Designing a minibinder against the C-terminal domain of a TonB-like protein

The target is a TonB C-terminal domain-containing protein from a soil bacterium of the genus Archangium; the chain used here may be only one domain of it. TonB proteins typically help power transport across the outer membrane of Gram-negative bacteria.

Target sequence: MDRPGDVVLFQEGLMEKPRLLSGPIPRYTQEALQQRVEGTFIARCIITREGETEGCCVVKPLAQAEPAATRAQEEQRYQPAVWRHMDAVILSALYEQRYTPITWQGQPLDVDYTFTITLSRHRP

The site centers on an exposed edge strand of the target, Tyr113 to His122, which leads into a short loop with Arg123 and Pro124. Beside it lie a helix carrying Gln30 and Leu33 and loops carrying Leu20, Ile25, Arg27, Tyr28 and Arg36. The surface is therefore mixed: an open strand backbone, greasy patches, and several arginines.

The binder is a 64-residue minibinder, with three helices followed by one strand.

Starting design: MKKSDKLKEYMKEHPDEFREMFKQLMENNGMTEEEVEELLLEQFEEEEKNGGGPFFIFYIIISV

Predicted complex (target, then binder):
Amino acid sequence: MDRPGDVVLFQEGLMEKPRLLSGPIPRYTQEALQQRVEGTFIARCIITREGETEGCCVVKPLAQAEPAATRAQEEQRYQPAVWRHMDAVILSALYEQRYTPITWQGQPLDVDYTFTITLSRHRP
Amino acid sequence: MKKSDKLKEYMKEHPDEFREMFKQLMENNGMTEEEVEELLLEQFEEEEKNGGGPFFIFYIIISV
């Protein structure tokens, strides 16, 4: 992935992890709850020196790449449009979020950061 | 009895599981305890509408 300007790849140990300051947590759609969507969504986004997220690239969507999707196919419950809609919901939320700016040696930078979003099912 | 009271009683029956779930949601997503309770209440109400099958909680964790 080719990044504009002086965007730096996040380096744990040299930079402190960002924290979510504001913006929505992605929420399950009712259809996704009914279809029991679960898995891992991975995207790389730029966290700007102002704390905004921009330039997201989806590395791993939920749709068709998850063991849970295979299980749903075997159970005849898989509706790929519902899973793709959840991908879009997550991506939209990332664009609306604000994070603590990432600094290195006291200087805020535009940083290419990998977001991992886990959709979990828990039975207490 | 209120719906929230039913949820609170259910959580008391499974304290370790809910404590860990609250910890993850509060630490990873920055949610307040009240926001987590609201999320769980929404899920609890949805399960009641679906005829009372096995109770599942679906939640999303942002890992940074």
């Amino acid at each position: 992935m080719d990044r504009p300007g002086d965007v730096v790849l996040f380096q744990e140990g040299l930079m402190e992890k960002p924290r979510l300051l504001s913006g929505p947590i992605p929420r399950y759609t009712q259809e996704a709850l009914q279809q029991r969507v679960e898995g891992t969504f991975i995207a790389r986004c730029i966290i700007t020196r102002e704390g905004e997220t921009e330039g997201c690239c989806v590395v791993k969507p939920l749709a068709q790449a998850e063991p849970a999707a295979t299980r749903a196919q075997e159970e005849q419950r898989y509706q790929p449009a519902v899973w793709r809609h959840m991908d879009a919901v997550i991506l939209s939320a990332l664009y609306e979020q604000r994070y603590t700016p990432i600094t290195w040696q006291g200087q805020p930078l535009d940083v290419d950061y990998t977001f991992t979003i886990t959709l979990s099912r828990h039975r207490p | 009895m209120k719906k929230s009271d039913k949820l609170k009683e259910y959580m008391k029956e499974h304290p370790d599981e809910f404590r860990e779930m609250f910890k993850q949601l509060m630490e990873n997503n920055g949610m307040t305890e009240e926001e987590v309770e609201e999320l769980l209440l929404e899920q609890f109400e949805e399960e009641e509408k679906n005829g009372g099958g096995p109770f599942f909680i679906f939640y999303i964790i942002i890992s940074v």

The binder's strand, Ile57 to Ser63, lies along the target's edge strand. Residues 57, 59, 61 and 63 pair backbone to backbone with target His122, Ser120, Thr118 and Thr116, while the side chains of Phe58, Ile60 and Ile62 pack against the target between them. Helices 1 and 2 gather around target Pro124 and His122, and helix 3 places Glu42 in a salt bridge with target Arg27. Every structure and every binding effect described here is computed; none has been measured.

1. The first mutant carries p.Phe55Asp and p.Ile61Val. Phe55, in the loop before the binder's strand, packs on target Pro124; Ile61, within the strand, pairs through its backbone with target Thr118. The mutant is expected to be a stronger binder, and both substitutions enter the working design. Asp55 only grazes His122, Arg123 and Pro124, and Val61 keeps the backbone pairing. An acidic residue near Arg123 may suit the charge there, but the two changes are not separated.

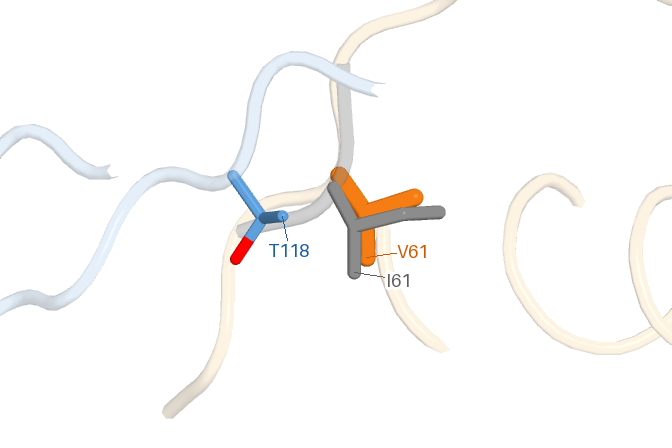
Close-up of p.Ile61Val beside target Thr118, with the old side chain in gray, the new one in orange and the target residue in blue. These views use one predicted model apiece and draw its polar contacts as dashes; the description keeps to bonds found in a majority of the models.

2. Next come p.Glu17Asp and p.Gly30Asn. Glu17, on helix 2, makes a hydrogen bond from its backbone to target His122, while Gly30, in the following loop, has no steady contact with the target. Together the substitutions are predicted to boost binding, and both are carried forward. Asp17 now packs on His122, and the side chain of Asn30 hydrogen-bonds to the backbone of target Leu20. That added polar contact is a likely contributor, since glycine has no side chain to offer one.

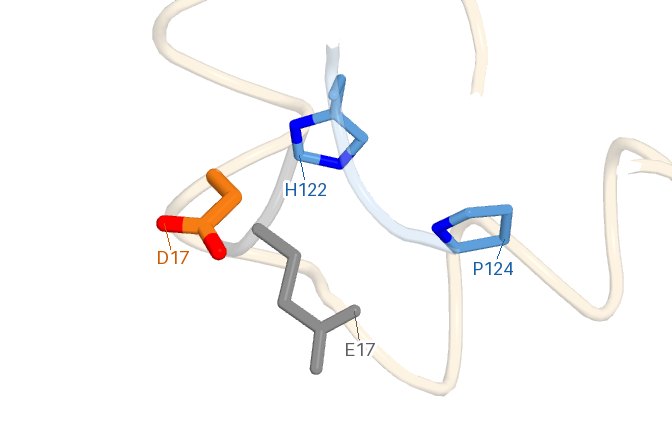
Close-up of p.Glu17Asp near target His122 and Pro124.

3. This mutant combines p.Asp17Leu with p.Ile62Glu. Asp17 packs on target His122, and Ile62, in the strand, packs on target Ile117. The pair is expected to be a much weaker binder, so the working design stands. The model no longer settles on a trustworthy arrangement, leaving no new contacts to read. Placing a charge where isoleucine meets isoleucine is a probable cause, though Leu17 may share the blame.

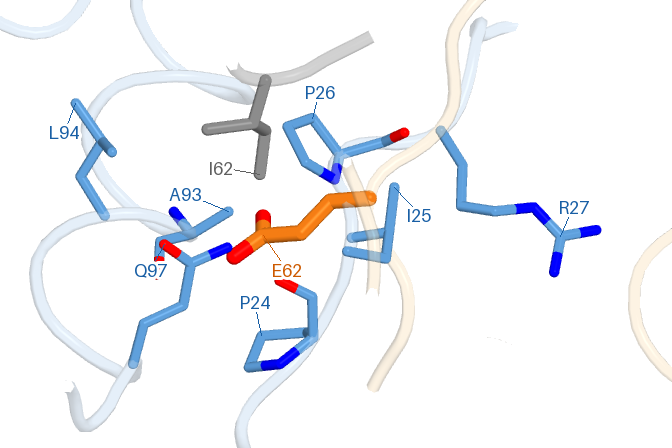
Close-up of p.Ile62Glu laid onto the earlier design's pose, with target Pro24, Ile25, Pro26, Arg27, Ala93, Leu94 and Gln97.

4. Two strand positions change to leucine: p.Phe58Leu and p.Val61Leu. Phe58 packs on target Tyr28, Leu33, Arg36 and Arg121, a broad contact for one side chain; Val61 pairs through its backbone with Thr118. A large loss of binding is predicted, and neither substitution is kept. The binding arrangement becomes uncertain. Leucine lacks the flat aromatic ring that phenylalanine offers to tyrosine and arginine, which may explain much of the loss, but Leu61 cannot be excluded.

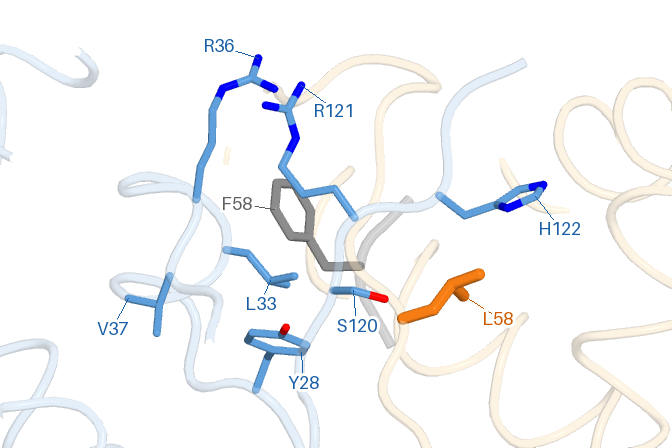
Close-up of p.Phe58Leu with target Tyr28, Leu33, Arg36, Val37, Ser120, Arg121 and His122.

5. Here a single substitution, p.Gln43Asn, shortens a side chain on helix 3 that packs on target Leu33. Predicted binding is essentially unchanged, and the working design keeps Gln43. Asn43 still packs on Leu33. Elsewhere, Glu47 of the binder gains a salt bridge with target Arg36, while Tyr10 loses its packing on Pro124. The two residues are alike in polarity and differ only modestly in size, which fits the neutral result.

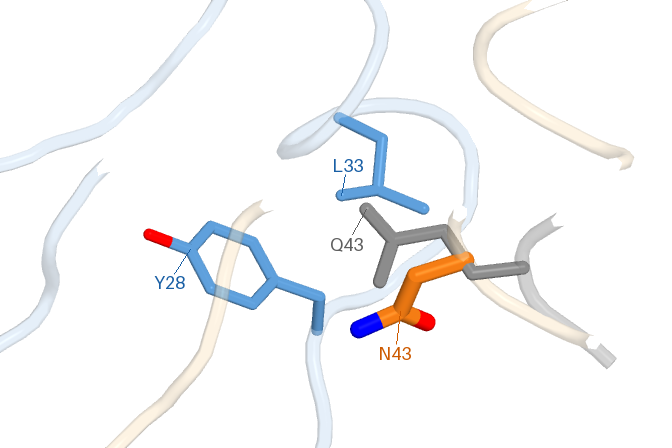
Close-up of p.Gln43Asn with target Tyr28 and Leu33.

6. This mutant pairs p.Tyr10Asp, on helix 1, with p.Ser63Leu, near the end of the strand. Tyr10 packs on target Pro124; Ser63 pairs backbone to backbone with target Thr116 and also packs on it. The mutant is predicted to bind far more weakly and is set aside. No reliable interface remains in the model. Aspartate cannot replace the ring that rests on proline, and leucine is bulkier and greasier than serine beside a threonine; either could contribute.

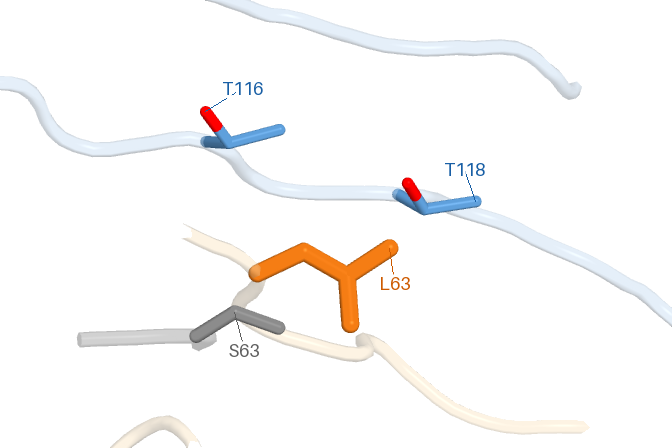
Close-up of p.Ser63Leu with target Thr116 and Thr118.

7. The next pair is p.Asp55Leu and p.Phe58Ile. Asp55 has only light contact with target Arg123 and Pro124, whereas Phe58 covers Tyr28, Leu33, Arg36 and Arg121. Binding is expected to be severely diminished, and the working design is retained. Again the model gives no dependable placement. As with leucine, isoleucine at position 58 is greasy but not aromatic, so the lost ring is a reasonable suspect, although Asp55 changes at the same time.

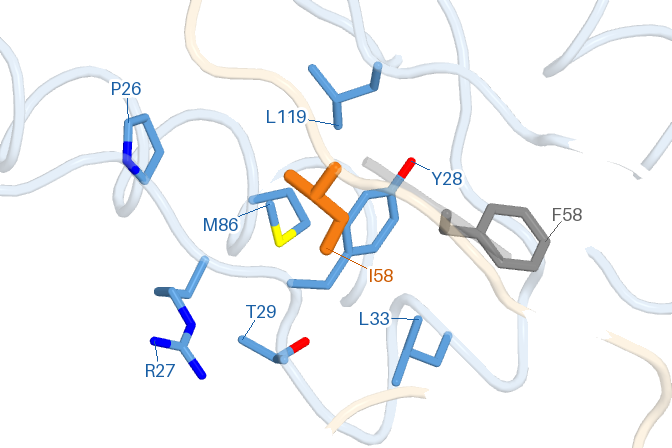
Close-up of p.Phe58Ile laid onto the earlier design's pose, with target Pro26, Arg27, Tyr28, Thr29, Leu33, Met86 and Leu119.

8. A lone substitution, p.Asn30His, falls in the loop after helix 2, where the side chain of Asn30 hydrogen-bonds to the backbone of target Leu20. The mutant is expected to be a weaker binder, and Asn30 stays. His30 packs on Leu20 but no longer makes the hydrogen bond. Because nothing else changes, the drop belongs to this position, and the lost polar contact is its likeliest source.

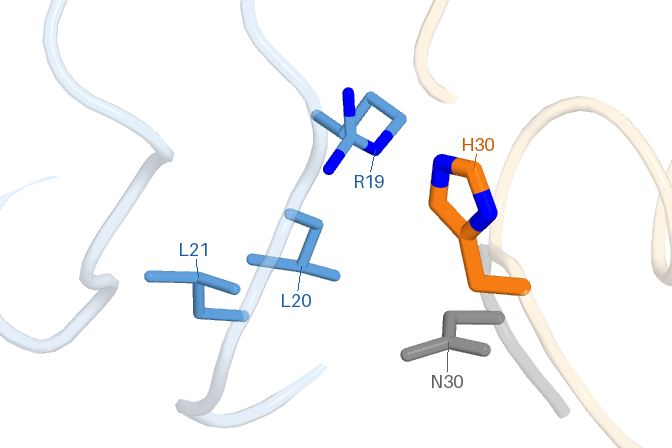
Close-up of p.Asn30His with target Arg19, Leu20 and Leu21.

9. In this mutant, p.Asp55Pro alters the loop before the strand and p.Val61Ile puts isoleucine back at position 61. Asp55 lightly touches target Arg123 and Pro124; Val61 pairs through its backbone with Thr118. The combination is predicted to diminish binding and is not adopted. Pro55 still grazes His122 and Pro124, Ile61 keeps its pairing, and His14 and Asp17 even gain contacts with His122. The contacts do not account for the result, though proline does remove a negative charge near Arg123.

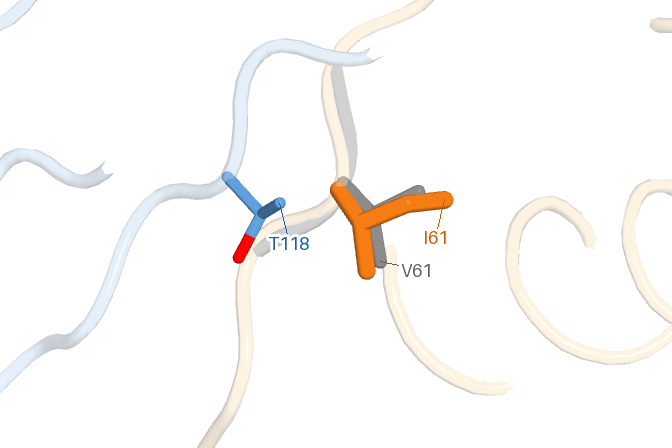
Close-up of p.Val61Ile beside target Thr118.

10. Now p.Leu39Phe enlarges a helix 3 side chain that lightly touches target Arg27, and p.Ile57Ala trims the first strand residue, whose backbone pairs with target His122. The outcome is a much weaker predicted binder, and both substitutions are dropped. The model loses confidence in where the binder sits. Alanine gives up most of isoleucine's greasy surface at the start of the strand, a plausible weakness, but the larger Phe39 could equally disturb the fit.

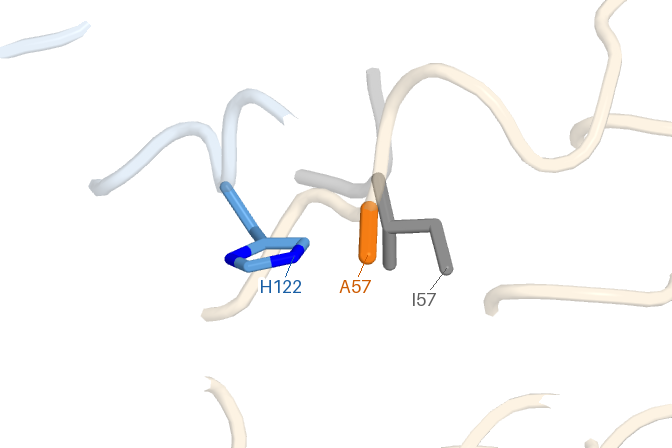
Close-up of p.Ile57Ala beside target His122.

11. The following mutant joins p.Phe56Asp to p.Ser63Thr. Phe56, just before the strand, packs on target Arg121 and Arg123; Ser63 pairs with Thr116 through its backbone and packs on it. This is expected to be a stronger binder, and the working design takes up both substitutions. Asp56 still packs on the two arginines and adds a salt bridge with Arg121, while Thr63 keeps all of Ser63's contacts. The opposite charges offer a natural explanation, though Thr63 may also help.

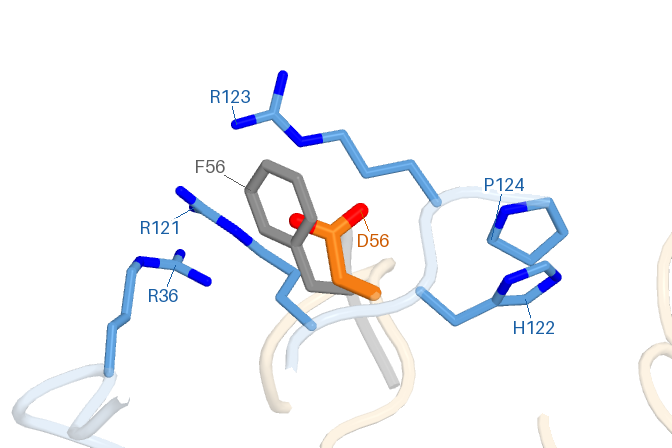
Close-up of p.Phe56Asp with target Arg36, Arg121, His122, Arg123 and Pro124.

12. Two aromatic residues are replaced, by p.Phe18His on helix 2 and p.Tyr59Glu in the strand. Phe18 packs on target His122 and Pro124. Tyr59 pairs backbone to backbone with Ser120 and packs on Ser120 and His122. Predicted binding falls sharply, so the working design is unchanged. The model no longer supports a definite interface. Both substitutions exchange a large aromatic surface for a more polar one, and the loss cannot be assigned to either alone.

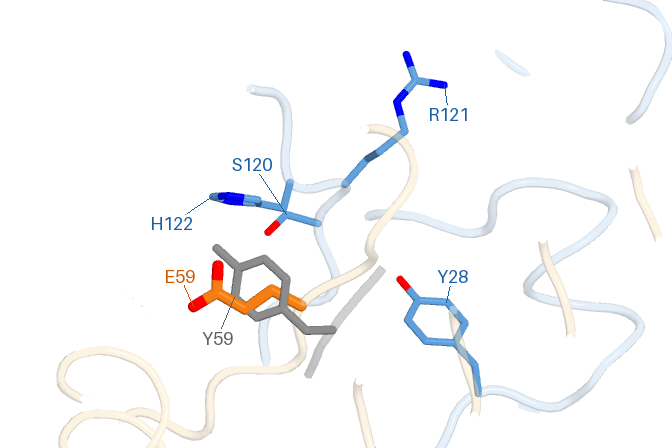
Close-up of p.Tyr59Glu with target Tyr28, Ser120, Arg121 and His122.

13. Here p.Tyr10Val and p.Asp56Ser are combined. Tyr10 packs on target Pro124, and Asp56 packs on Arg121 and Arg123 while holding its salt bridge with Arg121. The mutant is predicted to be a weaker binder, and neither substitution is retained. Val10 still packs on Pro124. Ser56 keeps a hydrogen bond to Arg121 but has no charge for a salt bridge and no longer packs on Arg123. That lost charge is a sensible explanation, with some doubt left by Val10.

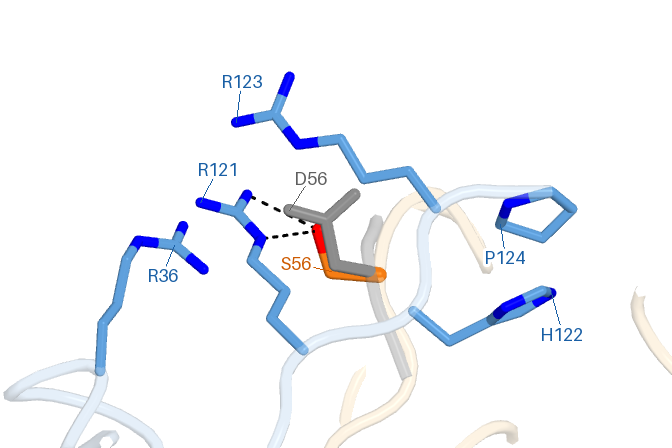
Close-up of p.Asp56Ser with target Arg36, Arg121, His122, Arg123 and Pro124.

14. This mutant has p.Phe58Tyr in the strand and p.Val64Pro at the binder's last residue. Phe58 packs on target Tyr28, Leu33, Arg36 and Arg121; Val64 packs on Tyr113. The two together are predicted to boost binding, and both join the working design. Tyr58 keeps every contact of Phe58 and reaches Glu38 as well. Pro64 packs on Pro18, Tyr99, Tyr113 and Phe115, and its backbone hydrogen-bonds to Tyr113. Broader contact at both positions probably helps, in shares that remain unknown.

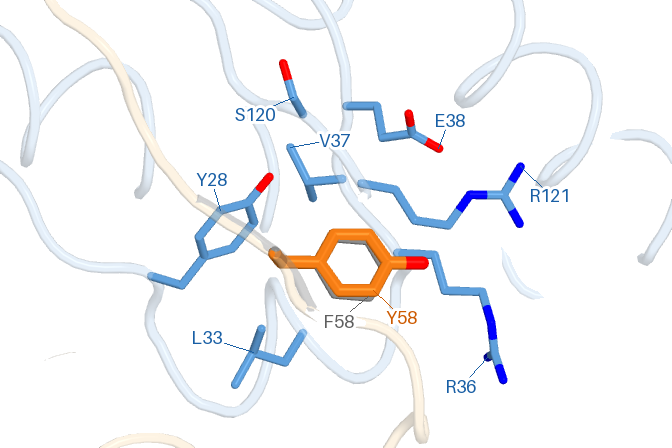
Close-up of p.Phe58Tyr with target Tyr28, Leu33, Arg36, Val37, Glu38, Ser120 and Arg121.

15. A single substitution on helix 3, p.Glu47Ser, replaces a charged side chain that packs on target Leu33. It is expected to yield a stronger binder, and Ser47 is carried forward. The new residue merely brushes Gln30, so the gain does not come with richer contacts. One possibility is that a charge beside greasy Leu33 carries a cost that small, neutral serine avoids, but the contacts themselves do not show this.

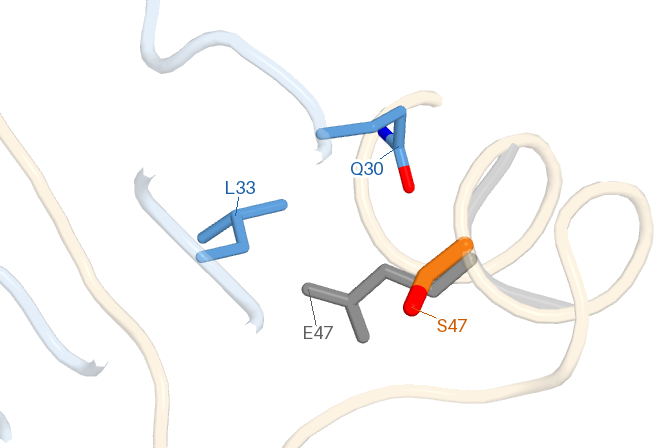
Close-up of p.Glu47Ser with target Gln30 and Leu33.

16. The next mutant carries p.His14Tyr and p.Ile57Val. His14, in the loop between helices 1 and 2, has no steady contact with the target; Ile57 pairs through its backbone with His122 and packs on it. Binding is predicted to be much weaker, and the working design stays as it was. Tyr14 does pack on His122 and Pro124, and Val57 keeps the backbone pairing but not the packing. Tyr10 shifts from Pro124 to His122, and Phe18 loses Pro124. These modest rearrangements do not fully explain so large a drop.

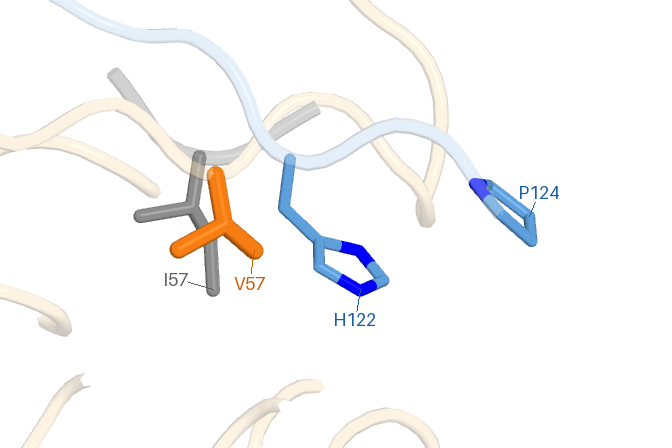
Close-up of p.Ile57Val with target His122 and Pro124.

The best design is therefore the one reached with p.Glu47Ser, and it is predicted to bind far more strongly than the starting design. It also carries Asp17, Asn30, Asp55, Asp56, Tyr58, Val61, Thr63 and Pro64.

Final design: MKKSDKLKEYMKEHPDDFREMFKQLMENNNMTEEEVEELLLEQFEESEKNGGGPDDIYYIVITP

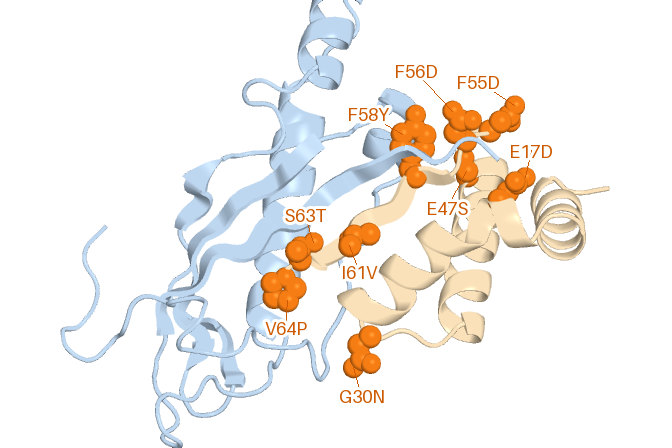
The whole final complex, with the target in pale blue, the binder in pale orange, and the side chains that differ from the start shown as orange spheres.

What this target wants, as far as the predictions go, is first a strand that pairs with its edge strand. Binder residues 57, 59, 61 and 63 supply that backbone pairing, but their side chains still matter. The predictions favor isoleucine at 57, where the mutants with alanine and valine both fare much worse, and tyrosine at 59 over glutamate. Valine at 61 and threonine at 63 sit well in the best design. All of these comparisons involve paired substitutions, so they are guides rather than proofs.

Between the pairing residues, position 58 calls for an aromatic side chain against Tyr28, Leu33, Arg36 and Arg121 of the target: tyrosine appears in an improved mutant, while leucine and isoleucine each appear in much weaker ones. Position 62 should probably stay greasy to meet Ile117, and proline at 64 suits the aromatic patch around Tyr113.

Around the strand, the needs are more polar. Aspartate at 56 is favored opposite Arg121 and Arg123. Asparagine at 30 is favored for its hydrogen bond to the backbone of Leu20, and the swap to histidine isolates that position. Tyr10 and Phe18 offer aromatic surface to Pro124, and their replacements appear only in weaker mutants, always alongside another change. On helix 3, position 43 tolerates glutamine or asparagine, and position 47 favors serine over glutamate.

The choices the predictions advise against are charges on the strand's packing positions, non-aromatic residues at 58, and loss of the negative charge at 56, though each was seen only in paired substitutions. More contact is not automatically better: Ser47 touches less and is predicted to help, while Tyr14 touches more in a mutant predicted to bind much worse.